The target is a GIY-YIG domain-containing protein from Bacilli, possibly a single domain of it.

Target sequence: MEYSVDESDTLYAIKFRLDQTIKEVQIGKLGEFNFSSGYYVYVGSAKRNITARVERHLQVDKKKRWHLDYLRPYLSVESVQSYAEEEGECALFRRLKTAHRGSIPIKGFGSSDCQCPAHLFYIEVK

Starting nanobody, numbered sequentially along the chain: QVQLVESGGGLVQAGGSLRLSCAASGRTFRNYAMGWFRQAPGKERESVAAISWTGERTHYADSVKGRFTISRDNSKNTVYLQMNSLKPEDTAVYYCAAVLGLFLDDVEAYHYWGQGTQVTVSS

The predicted pose of the binder on its target:
């Protein structure tokens, strides 16, 4: 796992790998979804204690509170990066997704009160 | 937001060595993966080498593996390409480029580009 988190940053991205397609996975109240093998990138923010927020997302065995918690048991963590940018998590999500030509597997994933269509994007492995 | 300036190009005989440098300016160099690309006249730009934002992961084109080494110094906001055992086929303009974050191997993801530095390898 490549890990780089600066305590003074407020934005982060977590790159996950899914080794095999999984089907009919319940994601909170959003419903059941299929997930293709490949990479999944989650973008989030924390005003304080970004390290603790990230470490909670990396834990597998936890009470489910976030949409990501439902998907976490199937994923391996490849990297974690905090960002010095002050643009906000929605703008960072768009920039990362556009840069890597990602797609949104689930609208509203992790973004119920946010302008973003989601906080999770997918990239196919070639 | 990120400006990149390459240096260290020049004329060298086959079998020789050059070291390219790319100085980055901007606040967030530590958030960017960096790559070296090259373009010979009449050819498409191709990936040469890439390095993750921490420096822990690298990628090389098959044509340069074992001869070229990419590295970075985040304290100096600089990325390097050490080119050994140079061949006439390595003649090209070499570009430094940056992408925000997460994947090294997608040339179309790189948004910031330097102006390029010429490398000419004579036989």
């Amino acid at each position: 796992m490549e890990y780089s988190v600066d305590e003074s940053d407020t934005l982060y991205a977590i790159k996950f790998r899914l080794d095999q397609t999984i089907k009919e996975v319940q994601i909170g109240k959003l419903g059941e979804f299929n997930f293709s093998s490949g990479y999944y990138v989650y973008v989030g923010s924390a005003k304080r204690n970004i390290t603790a927020r990230v470490e909670r997302h990396l834990q597998v065995d936890k009470k489910k509170r976030w949409h990501l918690d439902y998907l976490r048991p199937y994923l391996s963590v490849e990297s974690v990066q905090s960002y010095a940018e002050e643009e906000g998590e929605c703008a960072l999500f768009r920039r990362l997704k556009t840069a890597h030509r990602g797609s949104i597997p689930i609208k509203g994933f992790g973004s119920s009160d946010c302008q973003c269509p989601a906080h999770l994007f997918y990239i196919e492995v070639k | 937001q990120v400006q990149l300036v390459e240096s260290g190009g020049g004329l060298v005989q086959a079998g020789g060595s050059l070291r390219l440098s790319c100085a980055a300016s901007g606040r967030t160099f530590r958030n960017y993966a960096m790559g070296w690309f090259r373009q010979a006249p009449g050819k498409e730009r191709e990936s040469v080498a890439a390095i993750s934002w921490t420096g822990e992961r690298t990628h090389y084109a098959d044509s340069v593996k074992g001869r070229f080494t990419i590295s970075r110094d985040n304290s100096k906001n600089t990325v390097y390409l050490q080119m050994n055992s140079l061949k006439p086929e390595d003649t090209a303009v070499y570009y430094c480029a940056a992408v925000l974050g997460l994947f090294l191997d997608d040339v179309e993801a790189y948004h910031y580009w330097g102006q390029g530095t010429q490398v000419t390898v004579s036989s």

Every structure and outcome here reflects a computed view of the interface, and none comes from a laboratory measurement.

Design 1 makes two CDR3 substitutions in the starting nanobody, L100D and H111N, and the takeaway is that predicted binding improves. The binder's L100 lies against target Y83, R95 and L96, with a backbone hydrogen bond to target H100. D100 keeps contact with Y83 and L96 and forms hydrogen bonds with target Q81 and Y83, polar groups that a leucine side chain cannot satisfy. At binder position 111, histidine's contact with the helix residue A99 gives way to a hydrogen bond with its backbone.

The pose also shifts, bringing binder L102 against the target strand residues A13 and S79, while binder R30 loses its salt bridge to target D6 and two hydrogen bonds from CDR1 and CDR2 disappear. The new polar pairings plausibly contribute, but neither substitution can be credited alone. Both are carried forward as the baseline.

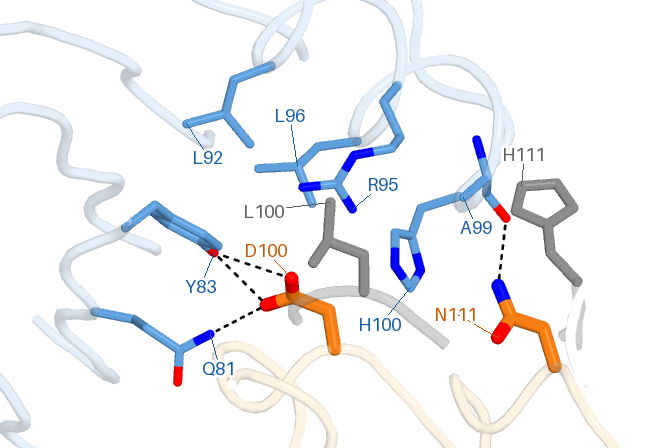
L100D and H111N near target Q81, Y83, L96 and A99, with old side chains in gray, new ones in orange and target residues in blue. These views use one predicted model apiece and draw its polar contacts as dashes; the description keeps to bonds found in a majority of the models.

If the binder takes on R30L and D106Y, as in design 2, its engagement with the target is expected to be severely impaired. In the baseline, R30 in CDR1 forms a salt bridge with target D9, and D106 in CDR3 forms another with target K15. Neither replacement carries a charge, and the variant cannot be placed reliably on the target. Losing these charge pairs is a reasonable explanation, although their separate importance is unresolved. The baseline stands.

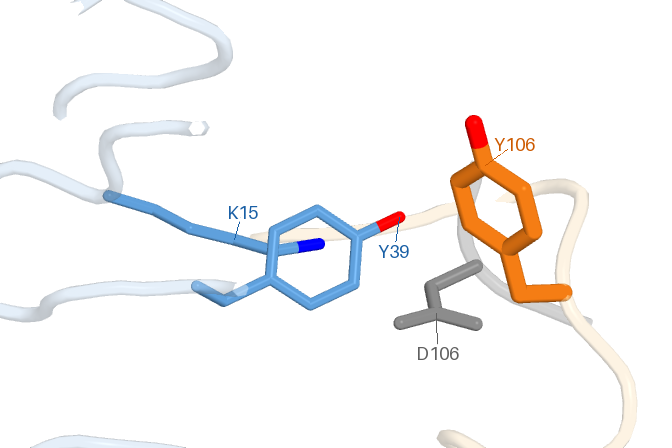
D106Y beside target K15 and Y39, with the variant superimposed on the baseline pose.

Design 3 combines Y32Q in CDR1 with G101H in CDR3, and the computed effect is strongly unfavorable for binding. The binder's Y32 and G101 only graze target R95 and Q81, respectively. Q32 finds no consistent partner, while H101 makes a backbone hydrogen bond to target H100. The pose moves so that CDR2 gains contacts with target E2, but binder D100 loses its hydrogen bonds to Q81 and Y83. A large side chain in place of glycine may reshape CDR3, though the loss of the tyrosine could also be responsible. Neither substitution is kept.

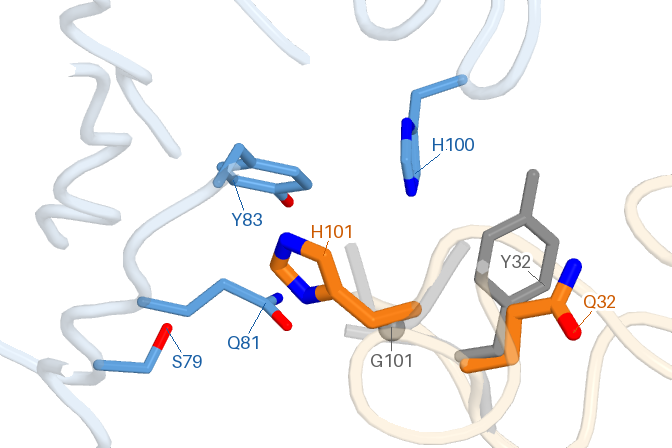
G101H and Y32Q with target S79, Q81, Y83 and H100, showing the old binder superimposed on the new pose.

Modelled binding after R57L and D100L, in design 4, is greatly reduced. R57L removes a salt bridge from CDR2 to target E2, and D100L restores the original leucine, which cannot make aspartate's hydrogen bonds to target Q81 and Y83. No dependable binding arrangement emerges. The starting nanobody does adopt a pose with L100, so that leucine alone is unlikely to explain the result, and removing polar contacts at two sites together may be the problem. The baseline is unchanged.

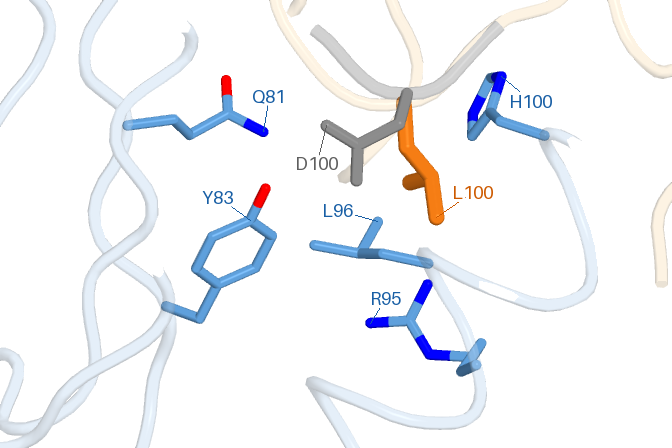
D100L among target Q81, Y83, R95, L96 and H100, with the variant overlaid on the baseline pose.

Design 5 introduces A109W in CDR3, and the upshot is that predicted binding deteriorates. The binder's alanine just reaches target H100, whereas tryptophan rests against both H100 and I123. The added contact does not explain the decline. One possibility is that the bulky ring competes with binder F103, which already occupies those two target residues. Alanine is retained.

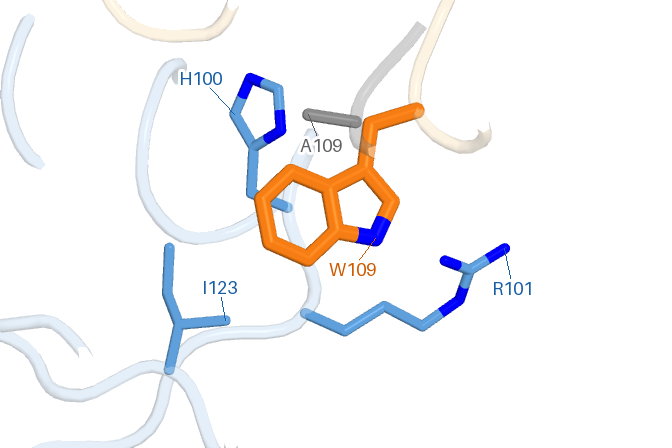
A109W next to target H100, R101 and I123.

With T28L and R57N, in design 6, the binder's engagement with the target will likely be preserved. Position 28 in CDR1 makes no persistent target contact as either threonine or leucine. In CDR2, N57 replaces arginine's salt bridge to target E2 with a hydrogen bond, suggesting that a neutral donor can serve this glutamate. Elsewhere, binder R30 regains target D6 and L102 reaches target I14, while W53 leaves target S4 and N111 loses its bond to target A99. With no net advantage, the pair is not adopted.

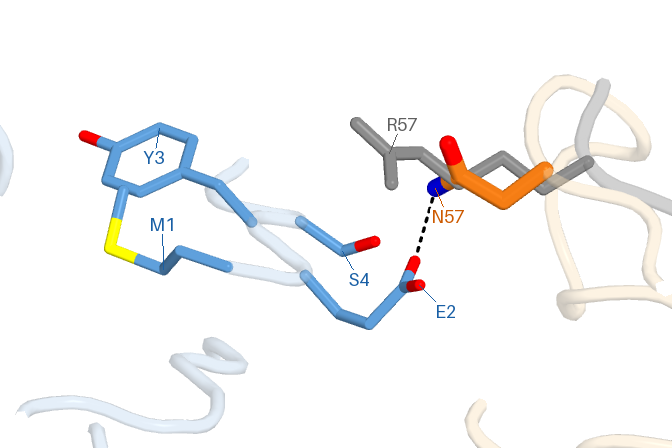
R57N beside target M1, E2, Y3 and S4.

Design 7 carries T58I in CDR2, and its predicted effect is favorable for binding. Neither threonine nor isoleucine holds a contact with the target here. Binder Y32 gains a hydrogen bond to target R95, and binder W53 loses contact with target S4, but these changes occur away from the substitution and do not clearly account for the gain. Isoleucine favors extended backbone conformations and may act indirectly by steadying CDR2. T58I joins the baseline.

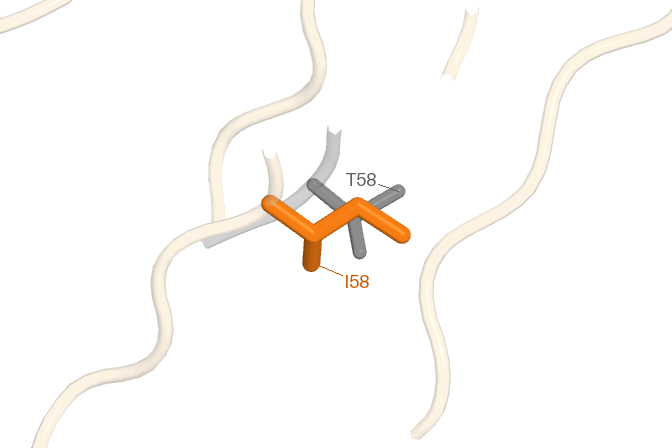
T58I, with no target residue near enough to be drawn.

Design 8 applies A109W to this updated baseline, and binding is provisionally predicted to be reduced. In place of alanine's slight contact with target H100, the tryptophan now spans target Y39, H100 and I123. Binder R27 also gains a salt bridge to target E86. The result agrees with design 5, so in both backgrounds a larger contact surface at this position fails to help, for reasons the contacts leave unclear. The substitution is set aside.

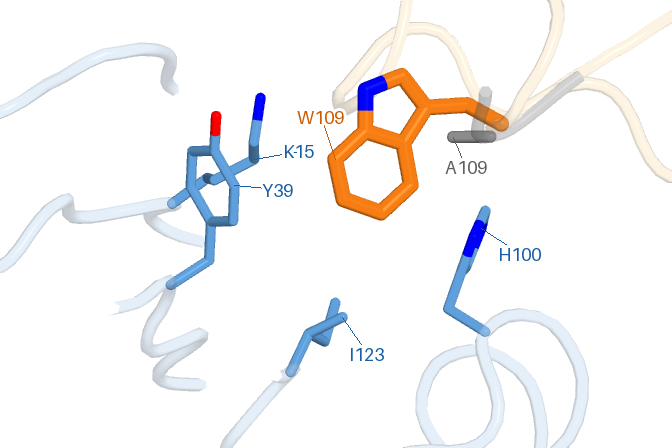
A109W near target K15, Y39, H100 and I123.

Design 9 pairs R57N with A109W, and the conclusion is that computed binding deteriorates. Binder N57 only brushes target E2 and Y3, giving up arginine's salt bridge, while W109 again covers target Y39, H100 and I123. Other binder residues gain contacts: H59 hydrogen bonds to E2, D100 pairs with R95 and L102 meets I14, although N31 loses some contact with Q81. Since A109W is unfavorable by itself, it may be enough to explain the outcome. The baseline remains in place.

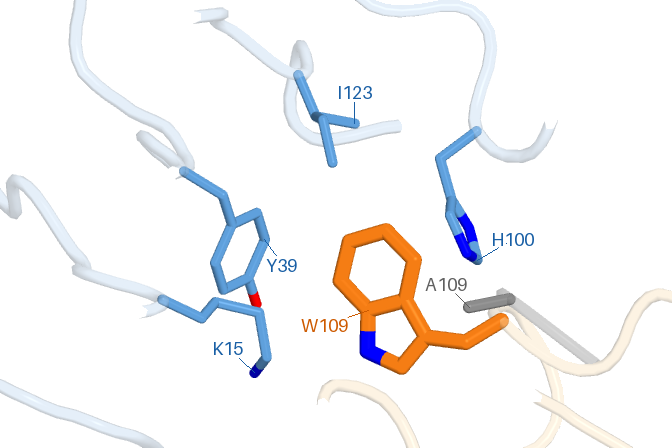
A109W in the double variant, with target K15, Y39, H100 and I123.

If the binder receives R57Y and D106E, as in design 10, its engagement will likely be heavily impaired. Tyrosine removes the positive charge that binder R57 offers target E2 and substitutes a rigid ring. Glutamate preserves the charge of binder D106, which in this baseline only skims target K15, but lengthens the side chain. The prediction settles on no reliable pose, so there are no new contacts to show which substitution is at fault. Both are discarded.

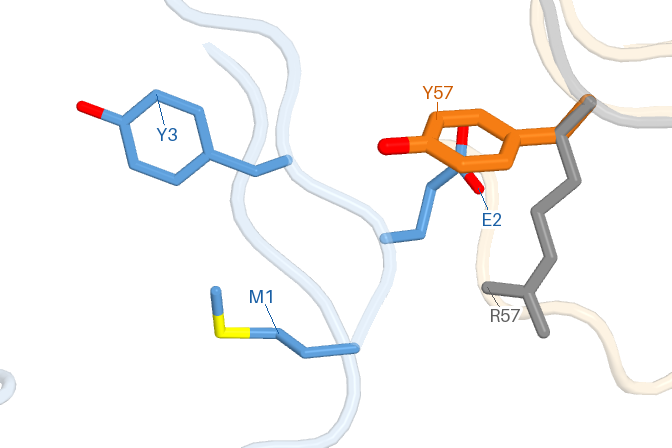
R57Y beside target M1, E2 and Y3, with the variant superimposed on the baseline pose.

Design 11 combines R57N with L104R in CDR3, and the modelled effect is unfavorable for binding. Binder N57 hydrogen bonds to target E2, and R104 forms a salt bridge with the same glutamate, which L104 scarcely reaches. The positive partner for E2 thus moves from CDR2 to CDR3. Binder R27 gains contacts with target E87 and R95, and W53 with E2, while Y32 loses its hydrogen bond to R95. The new charge pair looks suitable, but it may not repay the cost of confining an arginine here. The pair is not kept.

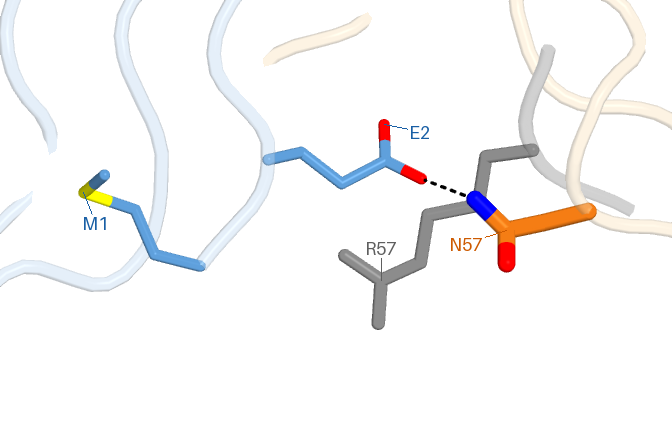
R57N next to target M1 and E2.

Predicted binding after F103D and N111Y, in design 12, is sharply reduced. The binder's F103 lies against target K15, H100 and I123, a surface that combines a lysine's long carbon chain, a ring and a branched hydrocarbon. Aspartate could in principle pair with K15, but it cannot cover this surface. N111Y also replaces the residue that hydrogen bonds to the backbone of target A99. The complex has no trustworthy pose, plausibly because the aromatic contact is lost, although either substitution could contribute. The baseline stands.

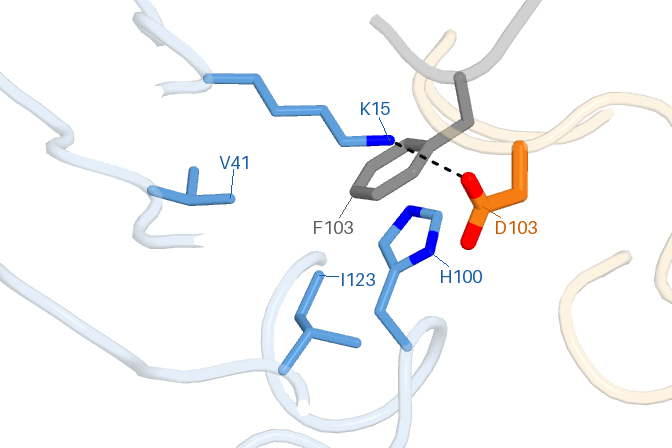
F103D near target K15, V41, H100 and I123.

For design 13, with G101R and F103V, the takeaway is that predicted binding deteriorates greatly. Arginine adds bulk and charge where the binder's glycine passes close to target Q81. Valine remains hydrophobic but has much less reach than phenylalanine across target K15, H100 and I123. Again, no convincing placement is found. Together with designs 3 and 12, this suggests that CDR3 relies on a glycine at 101 and a large ring at 103, though neither position is varied alone. Both original residues stay.

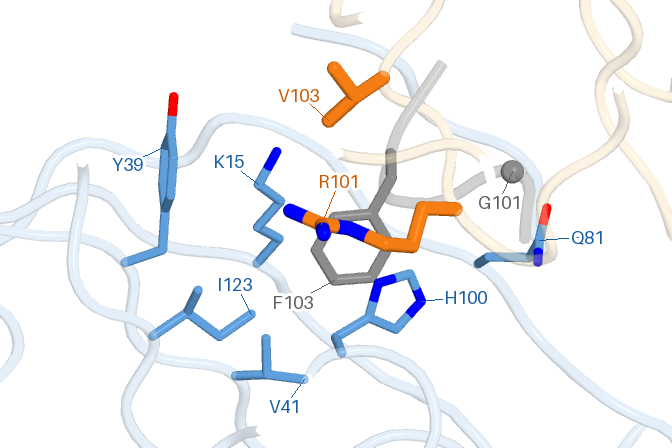
F103V and G101R with target K15, Y39, V41, Q81, H100 and I123, the variant overlaid on the baseline pose.

If the binder takes on N31G in CDR1, as in design 14, its engagement is expected to be severely impaired. N31 sits against target Q81 and Y83, bonding to Q81 through its own backbone and to the backbone of S82 through its side chain. Glycine retains only glancing contact with target S4 and Q81, and binder D100 also loses its hydrogen bond to Q81. This single substitution suggests that the asparagine both grips the target strand and supports the neighboring CDR3 contact. N31 is retained.

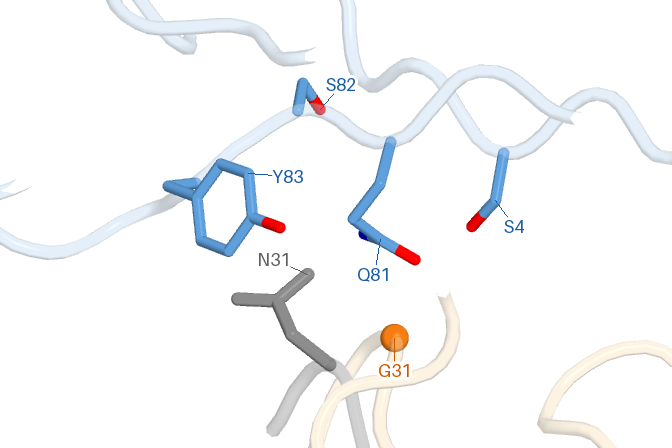
N31G beside target S4, Q81, S82 and Y83.

Design 15 combines R57N with L104M, and the computed effect is favorable for binding. Binder N57 again trades the salt bridge to target E2 for a hydrogen bond, while M104 has no lasting target contact, lacking even leucine's slight approach to E2. Binder D100 gains a salt bridge to target R95, and L102 gives up target Q81 for the hydrophobic I14 and V41.

This design differs from design 11 only at position 104, so alongside N57 methionine is predicted to be preferable to arginine. Its flexible, uncharged side chain may let CDR3 settle more closely, though its advantage over leucine is not isolated. Both substitutions enter the baseline.

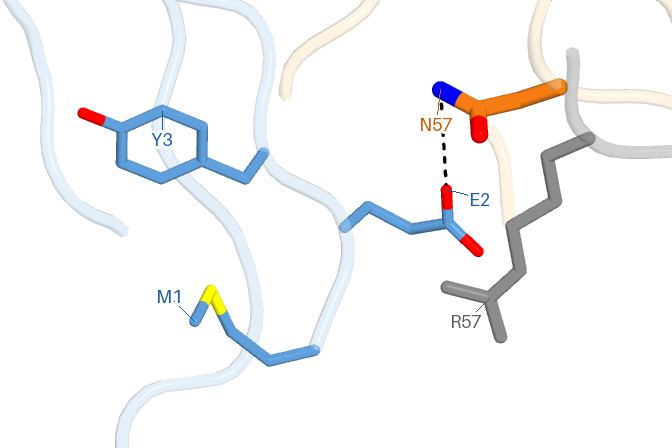
R57N beside target M1, E2 and Y3.

Binding after N31D, in design 16, is tentatively predicted to be reduced. Binder D31 keeps asparagine's backbone bond to target Q81 and its contact with Y83, and adds a salt bridge to target R95. However, it loses the hydrogen bond to the S82 backbone and brings a negative charge near target E87. As with N31G, binder D100 also loses its bond to Q81. Aspartate has a similar shape but lacks the amide's hydrogen bond donor, which may explain why it falls short. Asparagine stays.

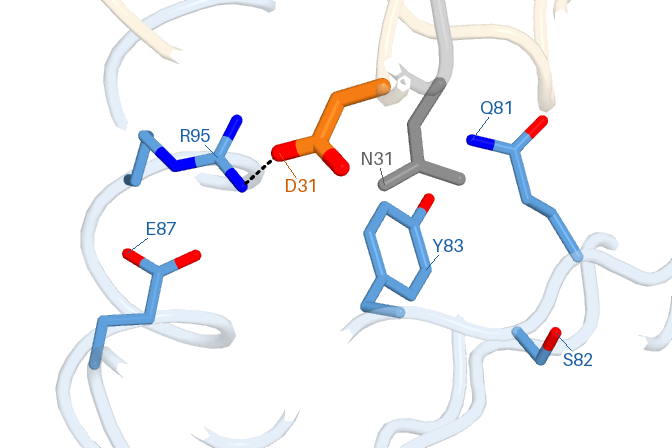
N31D among target Q81, S82, Y83, E87 and R95.

The best design overall is design 15, which carries R57N, T58I, L100D, L104M and H111N. Its predicted binding is far better than that of the starting nanobody, and its modelled interface is of moderate confidence.

Final sequence: QVQLVESGGGLVQAGGSLRLSCAASGRTFRNYAMGWFRQAPGKERESVAAISWTGENIHYADSVKGRFTISRDNSKNTVYLQMNSLKPEDTAVYYCAAVDGLFMDDVEAYNYWGQGTQVTVSS

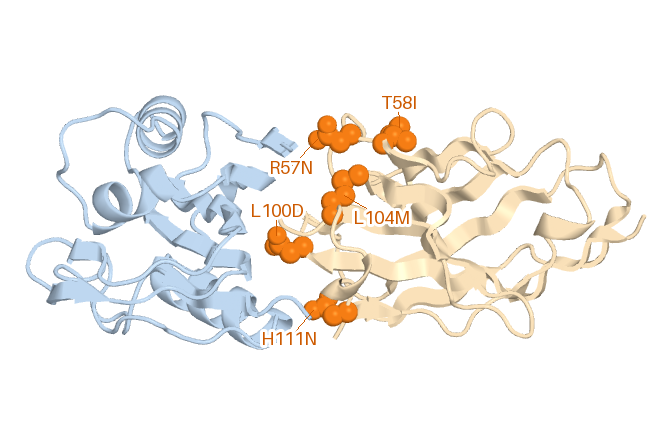
The whole final complex, with the target in pale blue, the binder in pale orange and the side chains that differ from the start as orange spheres.

For this target, the predictions favor a binder that satisfies the polar strand from Q81 to Y83 and covers the hydrophobic surface nearby. The clearest preference is for asparagine at binder position 31, where both glycine and aspartate do worse. Aspartate at binder position 100 complements it by engaging target Q81, Y83 and R95. Binder L102 supplies an aliphatic side chain for target A13, I14, V41 and V80, and F103 supplies a ring for target K15, H100 and I123, with glycine apparently preferred at binder position 101.

Around this core, the favored designs keep binder R30 opposite target D9 and binder D106 opposite target K15, and offer target E2 an arginine or asparagine from position 57. Isoleucine at 58 and, alongside N57, methionine at 104 are favored without direct contact. The predictions argue against tryptophan at 109, arginine at 104, and combinations that shrink F103, enlarge G101 or remove several polar partners at once. An added salt bridge or a larger contact surface does not by itself improve predicted binding.